# Fitting an antibody Fv to a bacterial acylphosphatase

The site on this bacterial acylphosphatase posed a mixed chemical problem. Where a helix lay beside a β-sheet, isoleucines sat among lysines, acidic residues and exposed backbone. A binder had to cover greasy surface without stranding polar groups that would otherwise be satisfied by water.

Target sequence: MPSIKRIHLIIHGIVQGVNFRFSTRQKALSLGLKGWVRNKKDGSVEAVAEGSEEAISEFIKWCNIGPEMANVTKVQIKEVTASSMLGKFSIEF

Starting Fv: VH: DVQLVESGGGLVQPGGSRKLSCAASGFTLLFYSMHWVRQAPEKGLEWVAYINQIGNQKYYADTVKGRFTISRDNPKNTLFLQMTSLRSEDTAMYYCARDKYYVPYYIDAFDVWGAGTTVTVSS VL: DIQLTQSPASLAVSLGQRVTISCRASESLLSDGYDSLQWYQQKPGQPPKLLIYAASKLASGVPARFSGSGSGTDFSLNIHPVEEDDIAMYFCQQLESHTATFGGGTKLEIK

Predicted complex (target, then binder):
């Protein structure tokens, strides 16, 4: 049985002002993921997602593409250990 | 025990083809961009190819562009290098390397290398 | 394309001495406060091993007698004190976006 995984992502490119955070939340909720997504000051998008290995795999695939108006150029991923509980996938500021 | 193991090397004639494999164990390949690097006998290191986590971005050194194709099978935790139109100057030890992203520095480095597999192109 | 020029091409030193290996980049490697300049060690018959990333940061498990310095276009790898285990080839590397360039390498031998 796949175990629960938690990942931290930083998504680079033309990713702010293109509906990325809302589209990411929509995708994550459809996959049953917990976590959050936010804009960073440097123009990137940061996310944390937790769920089954299968759901995480689909989320990573989506993050490499993004919504129609985005242009994703690099996705950095780090597997992390759970240090706090995550809630329903949200947009953070 | 994070490990990368290359295979598929050997002797091949000029103009021939060869597909290299790189099996990853101890970590999930999907989480990492991957590279191929080669080293001709008694020579330095030459970067060959890059592939991102899902395989929708690929880049190649000018010396191999149009002849080599990097690919990955994430469910099988395996990276590949398809080589065609091989030339004598492609003779080398071929390494796969894992691209680790270092936060907070935002710097990539090759933190895990396989032991390599040798391709020899000779008539 | 960024070029990396390593010097010297080879050197031999006595145990316990200091070694300095130079790497010069054709363009500045500095971005957002950090340089994308790595150092790798390759012992005979072995694959490369990461020693230094971001010009000066030691990779996990690397002894403190290795250190990296420099910024922009001029970088150095220092080994002090040199031990017999340090017989190897040393390569600098830049990694910009998706592609990498390696220096020509430096062969270290013990007298």
């Amino acid at each position: 049985m796949p175990s629960i995984k938690r990942i931290h992502l930083i998504i680079h490119g033309i990713v702010q002002g293109v509906n990325f955070r809302f589209s990411t939340r929509q995708k994550a909720l459809s996959l049953g993921l917990k976590g959050w997504v936010r804009n960073k000051k440097d123009g990137s998008v940061e996310a944390v997602a937790e769920g089954s290995e299968e759901a995480i795999s689909e989320f990573i695939k989506w993050c490499n593409i993004g919504p129609e108006m985005a242009n994703v150029t690099k996705v950095q991923i780090k597997e992390v250990t759970a240090s706090s509980m995550l809630g329903k996938f949200s947009i953070e500021f | 025990d994070v490990q990368l193991v290359e295979s598929g090397g050997g002797l091949v004639q000029p103009g021939g083809s060869r597909k290299l494999s790189c099996a990853a164990s101890g970590f999930t390949l999907l989480f990492y961009s991957m590279h191929w690097v080669r080293q001709a006998p008694e020579k330095g290191l030459e970067w060959v190819a890059y592939i991102n986590q899902i395989g929708n971005q690929k880049y190649y050194a000018d010396t191999v562009k149009g002849r080599f194709t990097i690919s990955r099978d994430n469910p099988k935790n395996t990276l590949f290098l398809q080589m065609t139109s091989l030339r004598s100057e492609d003779t080398a030890m071929y390494y796969c390397a894992r691209d680790k992203y270092y936060v907070p520095y935002y710097i990539d480095a090759f933190d895990v290398w396989g032991a390599g597999t040798t391709v020899t192109v000779s008539s | 394309d960024i070029q990396l020029t390593q010097s010297p091409a080879s050197l031999a030193v006595s145990l316990g001495q200091r070694v300095t290996i130079s790497c010069r980049a054709s363009e500045s490697l500095l971005s957002d406060g950090y340089d994308s300049l790595q150092w790798y060690q390759q012992k005979p018959g072995q694959p490369p091993k990461l020693l230094i990333y971001a010009a000066s940061k030691l990779a996990s498990g690397v002894p403190a007698r290795f250190s990296g310095s420099g910024s922009g276009t001029d970088f150095s790898l220092n080994i002090h004190p040199v031990e017999e285990d340090d017989i190897a080839m040393y390569f600098c590397q830049q990694l910009e976006s998706h592609t990498a360039t390696f220096g020509g390498g430096t062969k270290l031998e013990i007298k």

Heavy- and light-chain residues carry the prefixes H: and L:, target residues carry none, and numbering is sequential along each chain. Structures and outcomes were computed, not measured: binding changes reflect how a prediction model scored each interface.

Initially, H:Leu30 and H:Phe31 in CDR-H1 and H:Ile54 in CDR-H2 lay against the helix. H:Gln53 and H:Gln57 hydrogen-bonded to the backbone of Val75 and Val72, respectively. From CDR-H3, H:Tyr101 rested on Gln76 and H:Asp108 formed a salt bridge with Lys74. Each mutant was built on, and compared with, the best design so far, called the reference.

## H:Asn52Asp

H:Asn52Asp scored far below the reference. The CDR-H2 asparagine had only grazed Asn64, and with aspartate the model could not place the antibody confidently. Swapping an amide for a carboxylate removes a hydrogen-bond donor and adds a charge, which may have been costly so near the target.

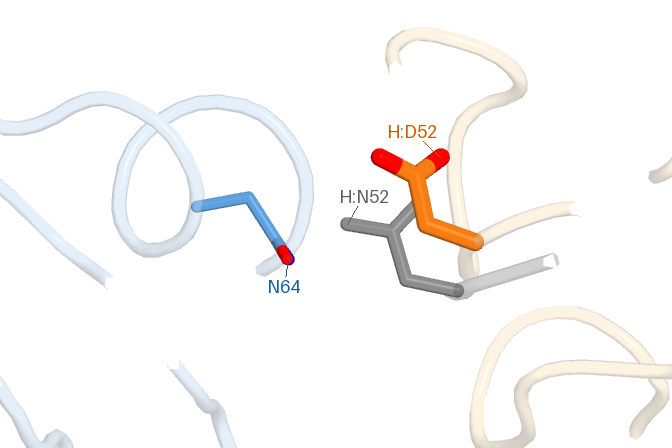
H:Asn52Asp beside Asn64, with the old side chain gray, the new one orange and target residues blue. Each close-up shows one of several predicted models, with close polar atoms joined by dashes; only those that persist from model to model count as bonds in the text.

## H:Tyr101Leu

With H:Tyr101Leu, the design scored far below the reference. Tyrosine had packed against Gln76 on the sheet, whereas leucine gave no reliable binding pose. Leucine is hydrophobic but branched, and probably could not reproduce the flat face of a ring.

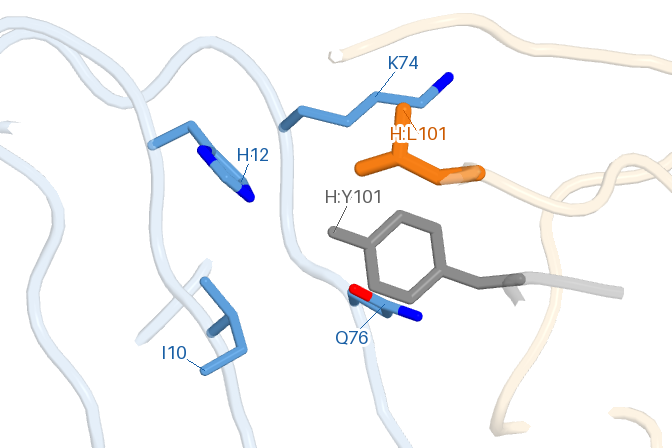
H:Tyr101Leu with Ile10, His12, Lys74 and Gln76.

## H:Tyr101His

H:Tyr101His scored below the reference, a smaller drop than with leucine. Again the contact with Gln76 gave way to an uncertain pose. Histidine kept a flat ring, but perhaps one too small and polar for this spot.

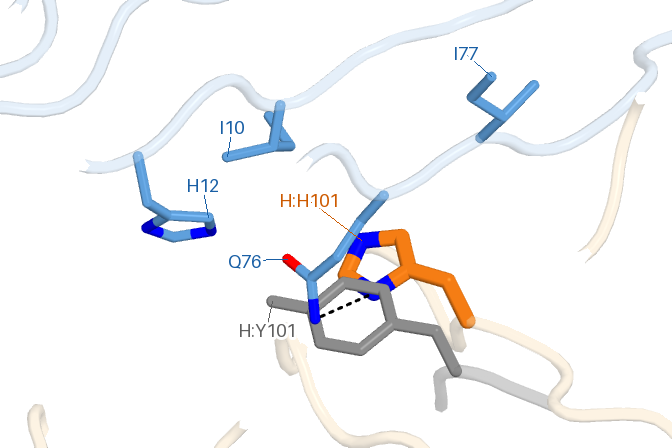
H:Tyr101His with Ile10, His12, Gln76 and Ile77.

## H:Tyr101Phe

H:Tyr101Phe scored far above the reference and was carried forward. Phenylalanine kept the packing on Gln76 and also reached Ile10 and Ile77. Losing the hydroxyl plausibly let the ring settle against these nonpolar residues without burying a polar group.

The effects spread. H:Thr28 gained a hydrogen bond to Glu53, H:Gln57 packed against Thr73 and H:Val103 against Lys78, while H:Phe31 lost touch with Ile77.

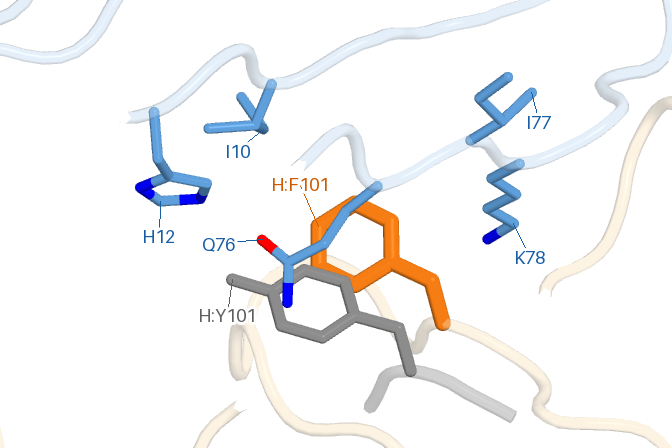
H:Tyr101Phe with Ile10, His12, Gln76, Ile77 and Lys78.

## H:Asn56Ser

The H:Asn56Ser mutant scored below the reference. In CDR-H2, asparagine had brushed Asn64 and Ile65, and the shorter serine brushed only Asn64. Such faint contacts explained little, although asparagine may also have supported the shape of the loop.

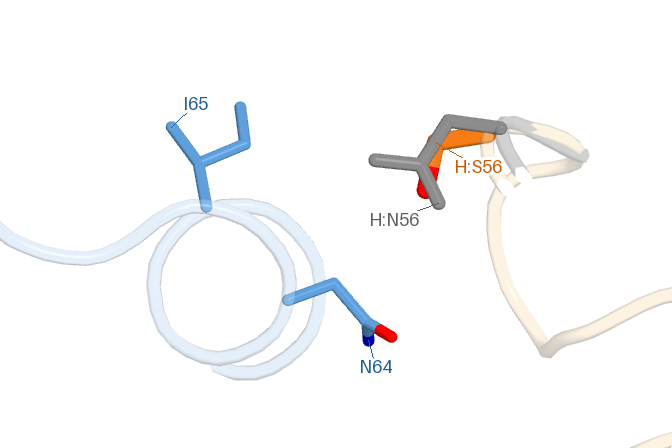
H:Asn56Ser near Asn64 and Ile65.

## H:Asn56Ser + H:Gln57Pro

Together, H:Asn56Ser and H:Gln57Pro scored far below the reference. Glutamine had packed against Thr73 and hydrogen-bonded to the backbone of Val72 and Thr73. Proline merely skimmed Thr73, and serine made no lasting contact. H:Phe31 also lost Ile7, H:Ile54 lost Ile65, and L:His98 lost its bond to the Thr73 backbone.

Since serine alone had cost less, proline probably added to the damage, perhaps because its rigid backbone distorted CDR-H2.

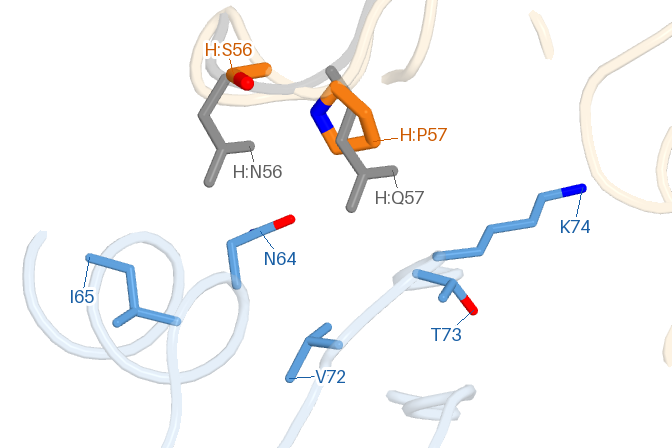
H:Asn56Ser + H:Gln57Pro with Asn64, Ile65, Val72, Thr73 and Lys74.

## H:Ile54Met

H:Ile54Met left the score far below the reference. Isoleucine had nestled against Lys61, Asn64 and Ile65 at the end of the helix, but methionine yielded no dependable pose. Both are hydrophobic, so shape was the likely issue: a long, flexible chain may not have filled the space as a compact, branched one did.

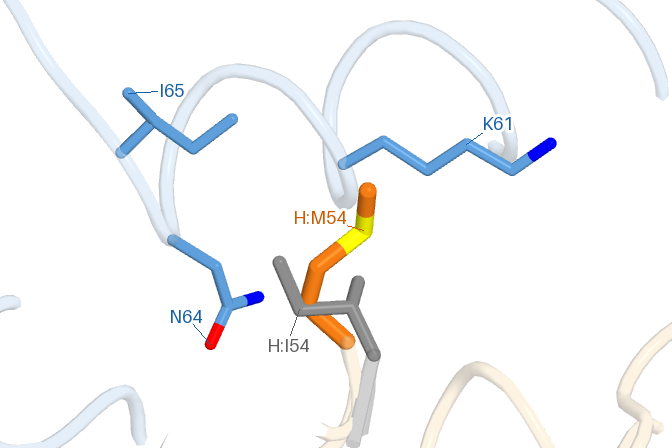
H:Ile54Met with Lys61, Asn64 and Ile65.

## H:Gln57Lys + L:Asp32Lys

H:Gln57Lys + L:Asp32Lys scored above the reference and replaced it. In CDR-L1, L:Asp32 had sat close to Asp42, pairing two negative charges. L:Lys32 instead packed against Asp42 and formed a salt bridge with it. Meanwhile, H:Lys57 gave up glutamine's backbone hydrogen bonds and only grazed Val72 and Thr73.

Turning repulsion into attraction was a plausible source of the gain, but neither mutation was tried alone. The glutamine's bonds were evidently dispensable in this combination.

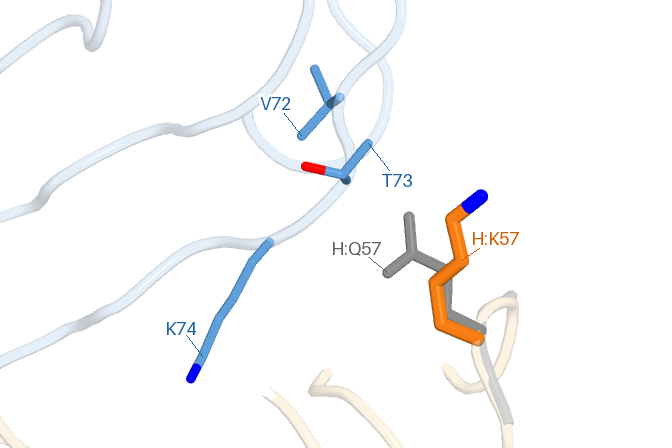
H:Gln57Lys with Val72, Thr73 and Lys74.

## H:Tyr32Arg + H:Ile54Glu

The pair H:Tyr32Arg + H:Ile54Glu scored far below the reference. In CDR-H1, tyrosine had hydrogen-bonded to Glu79, while H:Ile54 had covered the end of the helix. The mutant could not be positioned with confidence.

Arginine near Glu79 and glutamate near Lys61 look complementary on paper. However, a charge is expensive to strip of water, and glutamate may have suited the spot beside Ile65 poorly. Either mutation could have caused the drop.

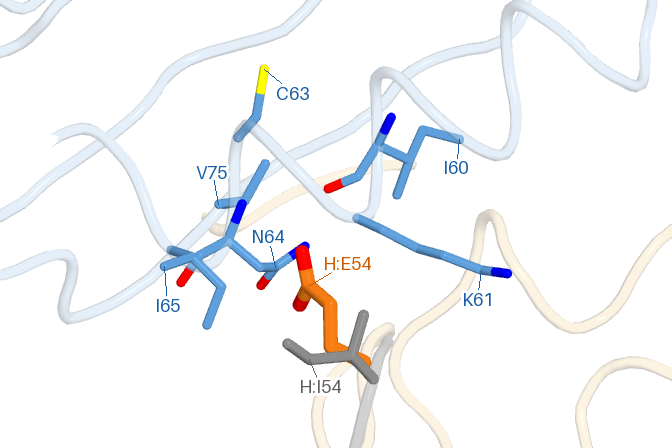
H:Ile54Glu laid onto the reference's pose, with Ile60, Lys61, Cys63, Asn64, Ile65 and Val75.

## H:Phe101Trp

Enlarging the ring with H:Phe101Trp gave a score below the reference. Tryptophan retained Ile10, Gln76 and Ile77 and added His8, Leu9 and Lys78. H:Tyr106 also gained packing and a hydrogen bond with Asp42, while H:Val103 lost His8.

More contacts did not mean a better score. The bulkier indole may have crowded its neighbor off the sheet. Across the residues tried here, a nonpolar, six-membered ring seemed the closest fit.

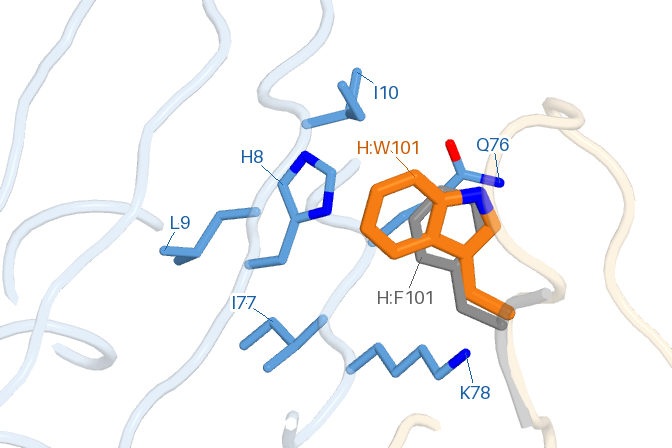
H:Phe101Trp with His8, Leu9, Ile10, Gln76, Ile77 and Lys78.

## H:Ile54Val + H:Asn56Gln

H:Ile54Val + H:Asn56Gln scored far below the reference. Valine kept Lys61 and Asn64 but traded Ile65 for Ile60, and the longer glutamine now leaned on Ile65. Farther away, H:Thr28 lost its bond to Glu53, H:Phe101 lost Ile77, and H:Val103 lost His8.

These scattered losses suggested that the whole Fv had shifted. Valine is one carbon shorter than isoleucine and may have seated the loop differently, though glutamine could equally have been responsible.

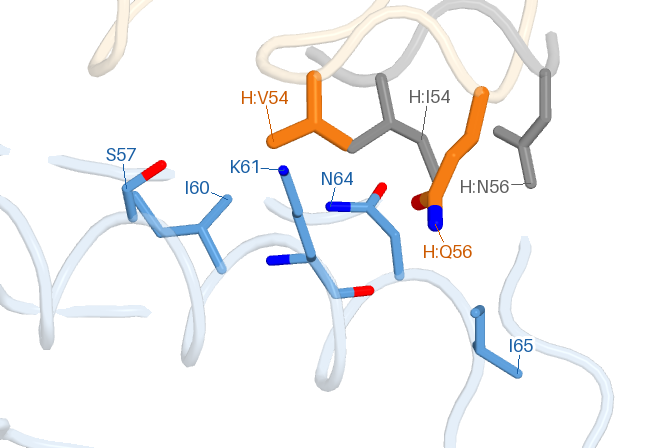
H:Ile54Val + H:Asn56Gln with Ser57, Ile60, Lys61, Asn64 and Ile65.

## H:Phe31Trp + H:Val103Leu

With H:Phe31Trp + H:Val103Leu, the score rose above the reference, and both mutations were kept. Phenylalanine had lain between helix and sheet, touching Ile7, Ile56, Ile60 and Glu79. Tryptophan held all of these, reached Lys5 and Glu53, and hydrogen-bonded to Ser57. In CDR-H3, leucine packed against His8 and Lys78 just as valine had. H:Leu30 lost contact with Ile60.

An indole offers both a broad nonpolar face and an NH donor, which seemed to suit this greasy groove with its polar rim. Leucine may also have contributed, since the two were never separated.

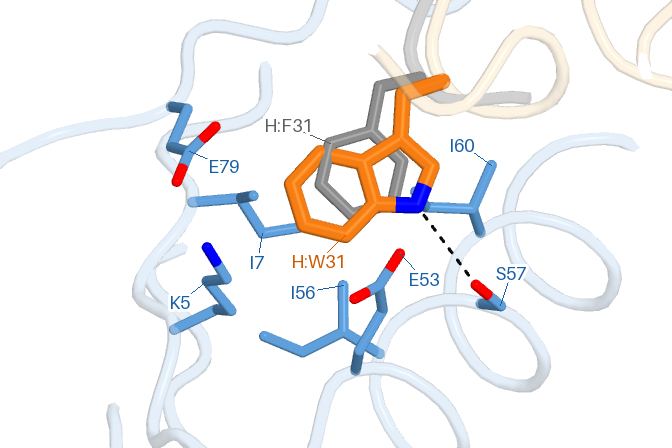
H:Phe31Trp with Lys5, Ile7, Glu53, Ile56, Ser57, Ile60 and Glu79.

## H:Tyr106Trp + L:Ser97Asp

Combining H:Tyr106Trp with L:Ser97Asp scored below the reference. In CDR-H3, tyrosine had packed against Ile10 and Lys40 and hydrogen-bonded to Lys40. Tryptophan preserved the packing but not the bond. Residue L:97 in CDR-L3 bonded to Lys74 through its backbone both before and after, and the aspartate formed no salt bridge. A new backbone hydrogen bond from H:Leu103 to Lys78 did not make up the difference.

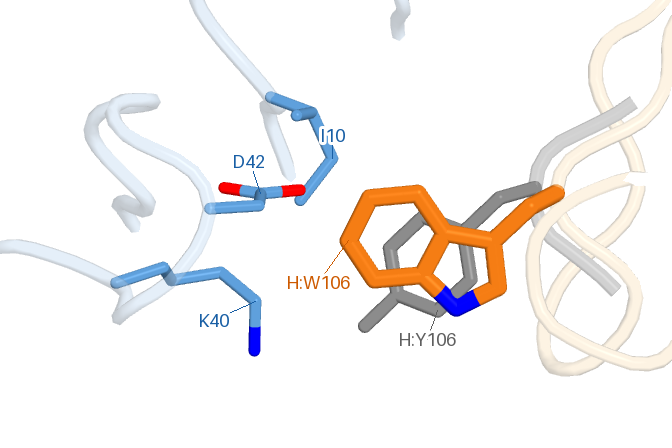
H:Tyr106Trp from the double mutant, with Ile10, Lys40 and Asp42.

## H:Thr28Ser + H:Leu30Ile

Two conservative CDR-H1 mutations, H:Thr28Ser + H:Leu30Ile, scored below the reference. Serine failed to maintain threonine's hydrogen bond to Glu53, while isoleucine packed against Ser57 and Lys61 as leucine had. H:Trp31 lost both its contact with Glu53 and its bond to Ser57.

Threonine's methyl group may have helped orient its hydroxyl, or isoleucine's branching may have nudged the loop. Either way, the neighboring tryptophan appeared sensitive to small changes.

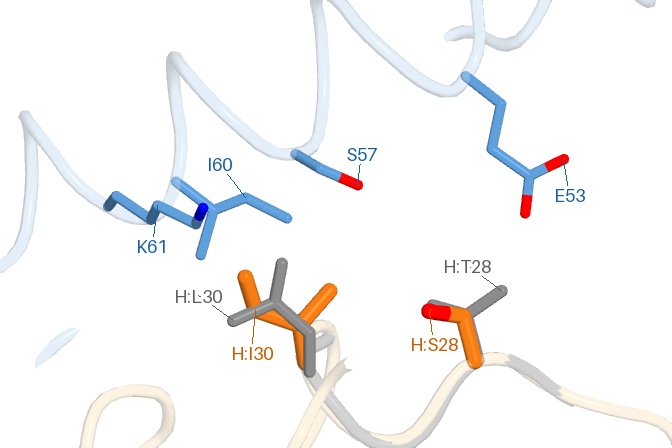
H:Thr28Ser + H:Leu30Ile with Glu53, Ser57, Ile60 and Lys61.

## H:Leu30Asp + H:Asp108Ala

H:Leu30Asp + H:Asp108Ala scored far below the reference. Leucine had rested on Ser57 and Lys61, and H:Asp108 had combined a salt bridge to Lys74 with a hydrogen bond to Gln76. No trustworthy pose remained. Alanine can make neither side-chain interaction, and aspartate at H:30 put a charge where nonpolar packing had been, so either could have unseated the Fv.

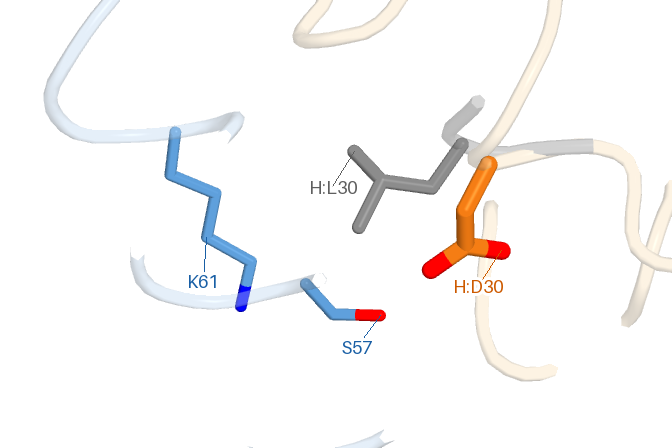
H:Leu30Asp laid onto the reference's pose, with Ser57 and Lys61.

## H:Tyr106Trp

On its own, H:Tyr106Trp scored below the reference. Once more the ring packed against Ile10 and Lys40 but lost the hydrogen bond to Lys40. This mutation was therefore enough to lower the score without L:Ser97Asp. The likely reason was that tyrosine's hydroxyl can accept a hydrogen bond from lysine, whereas the indole NH can only donate.

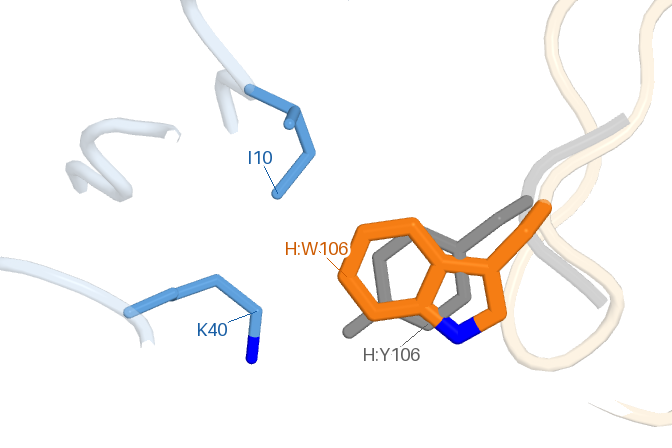
H:Tyr106Trp with Ile10 and Lys40.

## H:Thr28Tyr + H:Leu30Gln

The H:Thr28Tyr + H:Leu30Gln mutant scored far below the reference. Tyrosine kept the hydrogen bond to Glu53 and added packing there. Glutamine hydrogen-bonded to Ser57 but gave up leucine's packing on Ser57 and Lys61.

The contacts did not readily explain so large a drop. Losing nonpolar cover on the helix may have mattered, as might tyrosine's bulk.

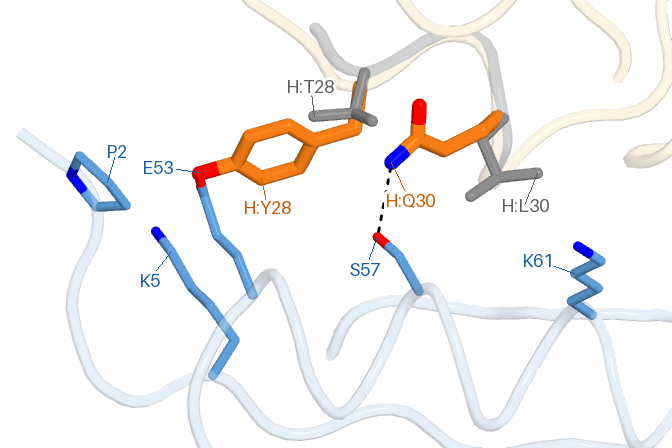
H:Thr28Tyr + H:Leu30Gln with Pro2, Lys5, Glu53, Ser57 and Lys61.

## The resulting Fv

The best design carried H:Phe31Trp + H:Gln57Lys + H:Tyr101Phe + H:Val103Leu + L:Asp32Lys. It scored far above the starting Fv, and its interface was predicted with confidence.

Final Fv: VH: DVQLVESGGGLVQPGGSRKLSCAASGFTLLWYSMHWVRQAPEKGLEWVAYINQIGNKKYYADTVKGRFTISRDNPKNTLFLQMTSLRSEDTAMYYCARDKFYLPYYIDAFDVWGAGTTVTVSS VL: DIQLTQSPASLAVSLGQRVTISCRASESLLSKGYDSLQWYQQKPGQPPKLLIYAASKLASGVPARFSGSGSGTDFSLNIHPVEEDDIAMYFCQQLESHTATFGGGTKLEIK

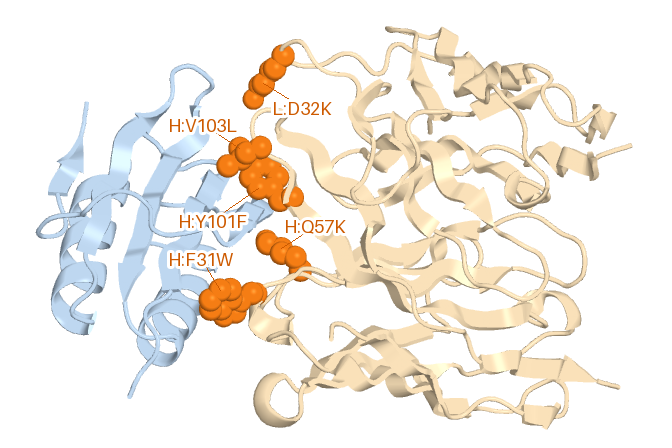
The final complex, with the target pale blue, the binder pale orange and side chains that differ from the start as orange spheres.

## What this target wants from a binder

The predictions favored nonpolar side chains matched closely to each patch. On the sheet, phenylalanine at H:101 covered Ile10, Gln76 and Ile77, outscoring smaller, larger and more polar alternatives. The best design also placed tryptophan at H:31 in the groove by Ile7, Ile56 and Ile60, and leucine at H:103 on His8 and Lys78, though these were tested only together. Along the helix, the model preferred designs retaining H:Leu30 and H:Ile54.

Around this core, the favored design gave polar groups specific partners: H:Thr28 with Glu53, H:Asn52 with Asn64, H:Tyr106 with Lys40, H:Asp108 with Lys74 and Gln76, and L:Lys32 with Asp42. H:Gln53 and L:His98 bonded to the target's backbone at Val75 and Thr73.

The predictions argued against tryptophan at H:101 or H:106, aspartate at H:52, serine at H:56 and methionine at H:54. On the weaker evidence of paired mutations, they also disfavored proline at H:57, polar replacements for H:Leu30 or H:Ile54, and an acidic residue facing Asp42.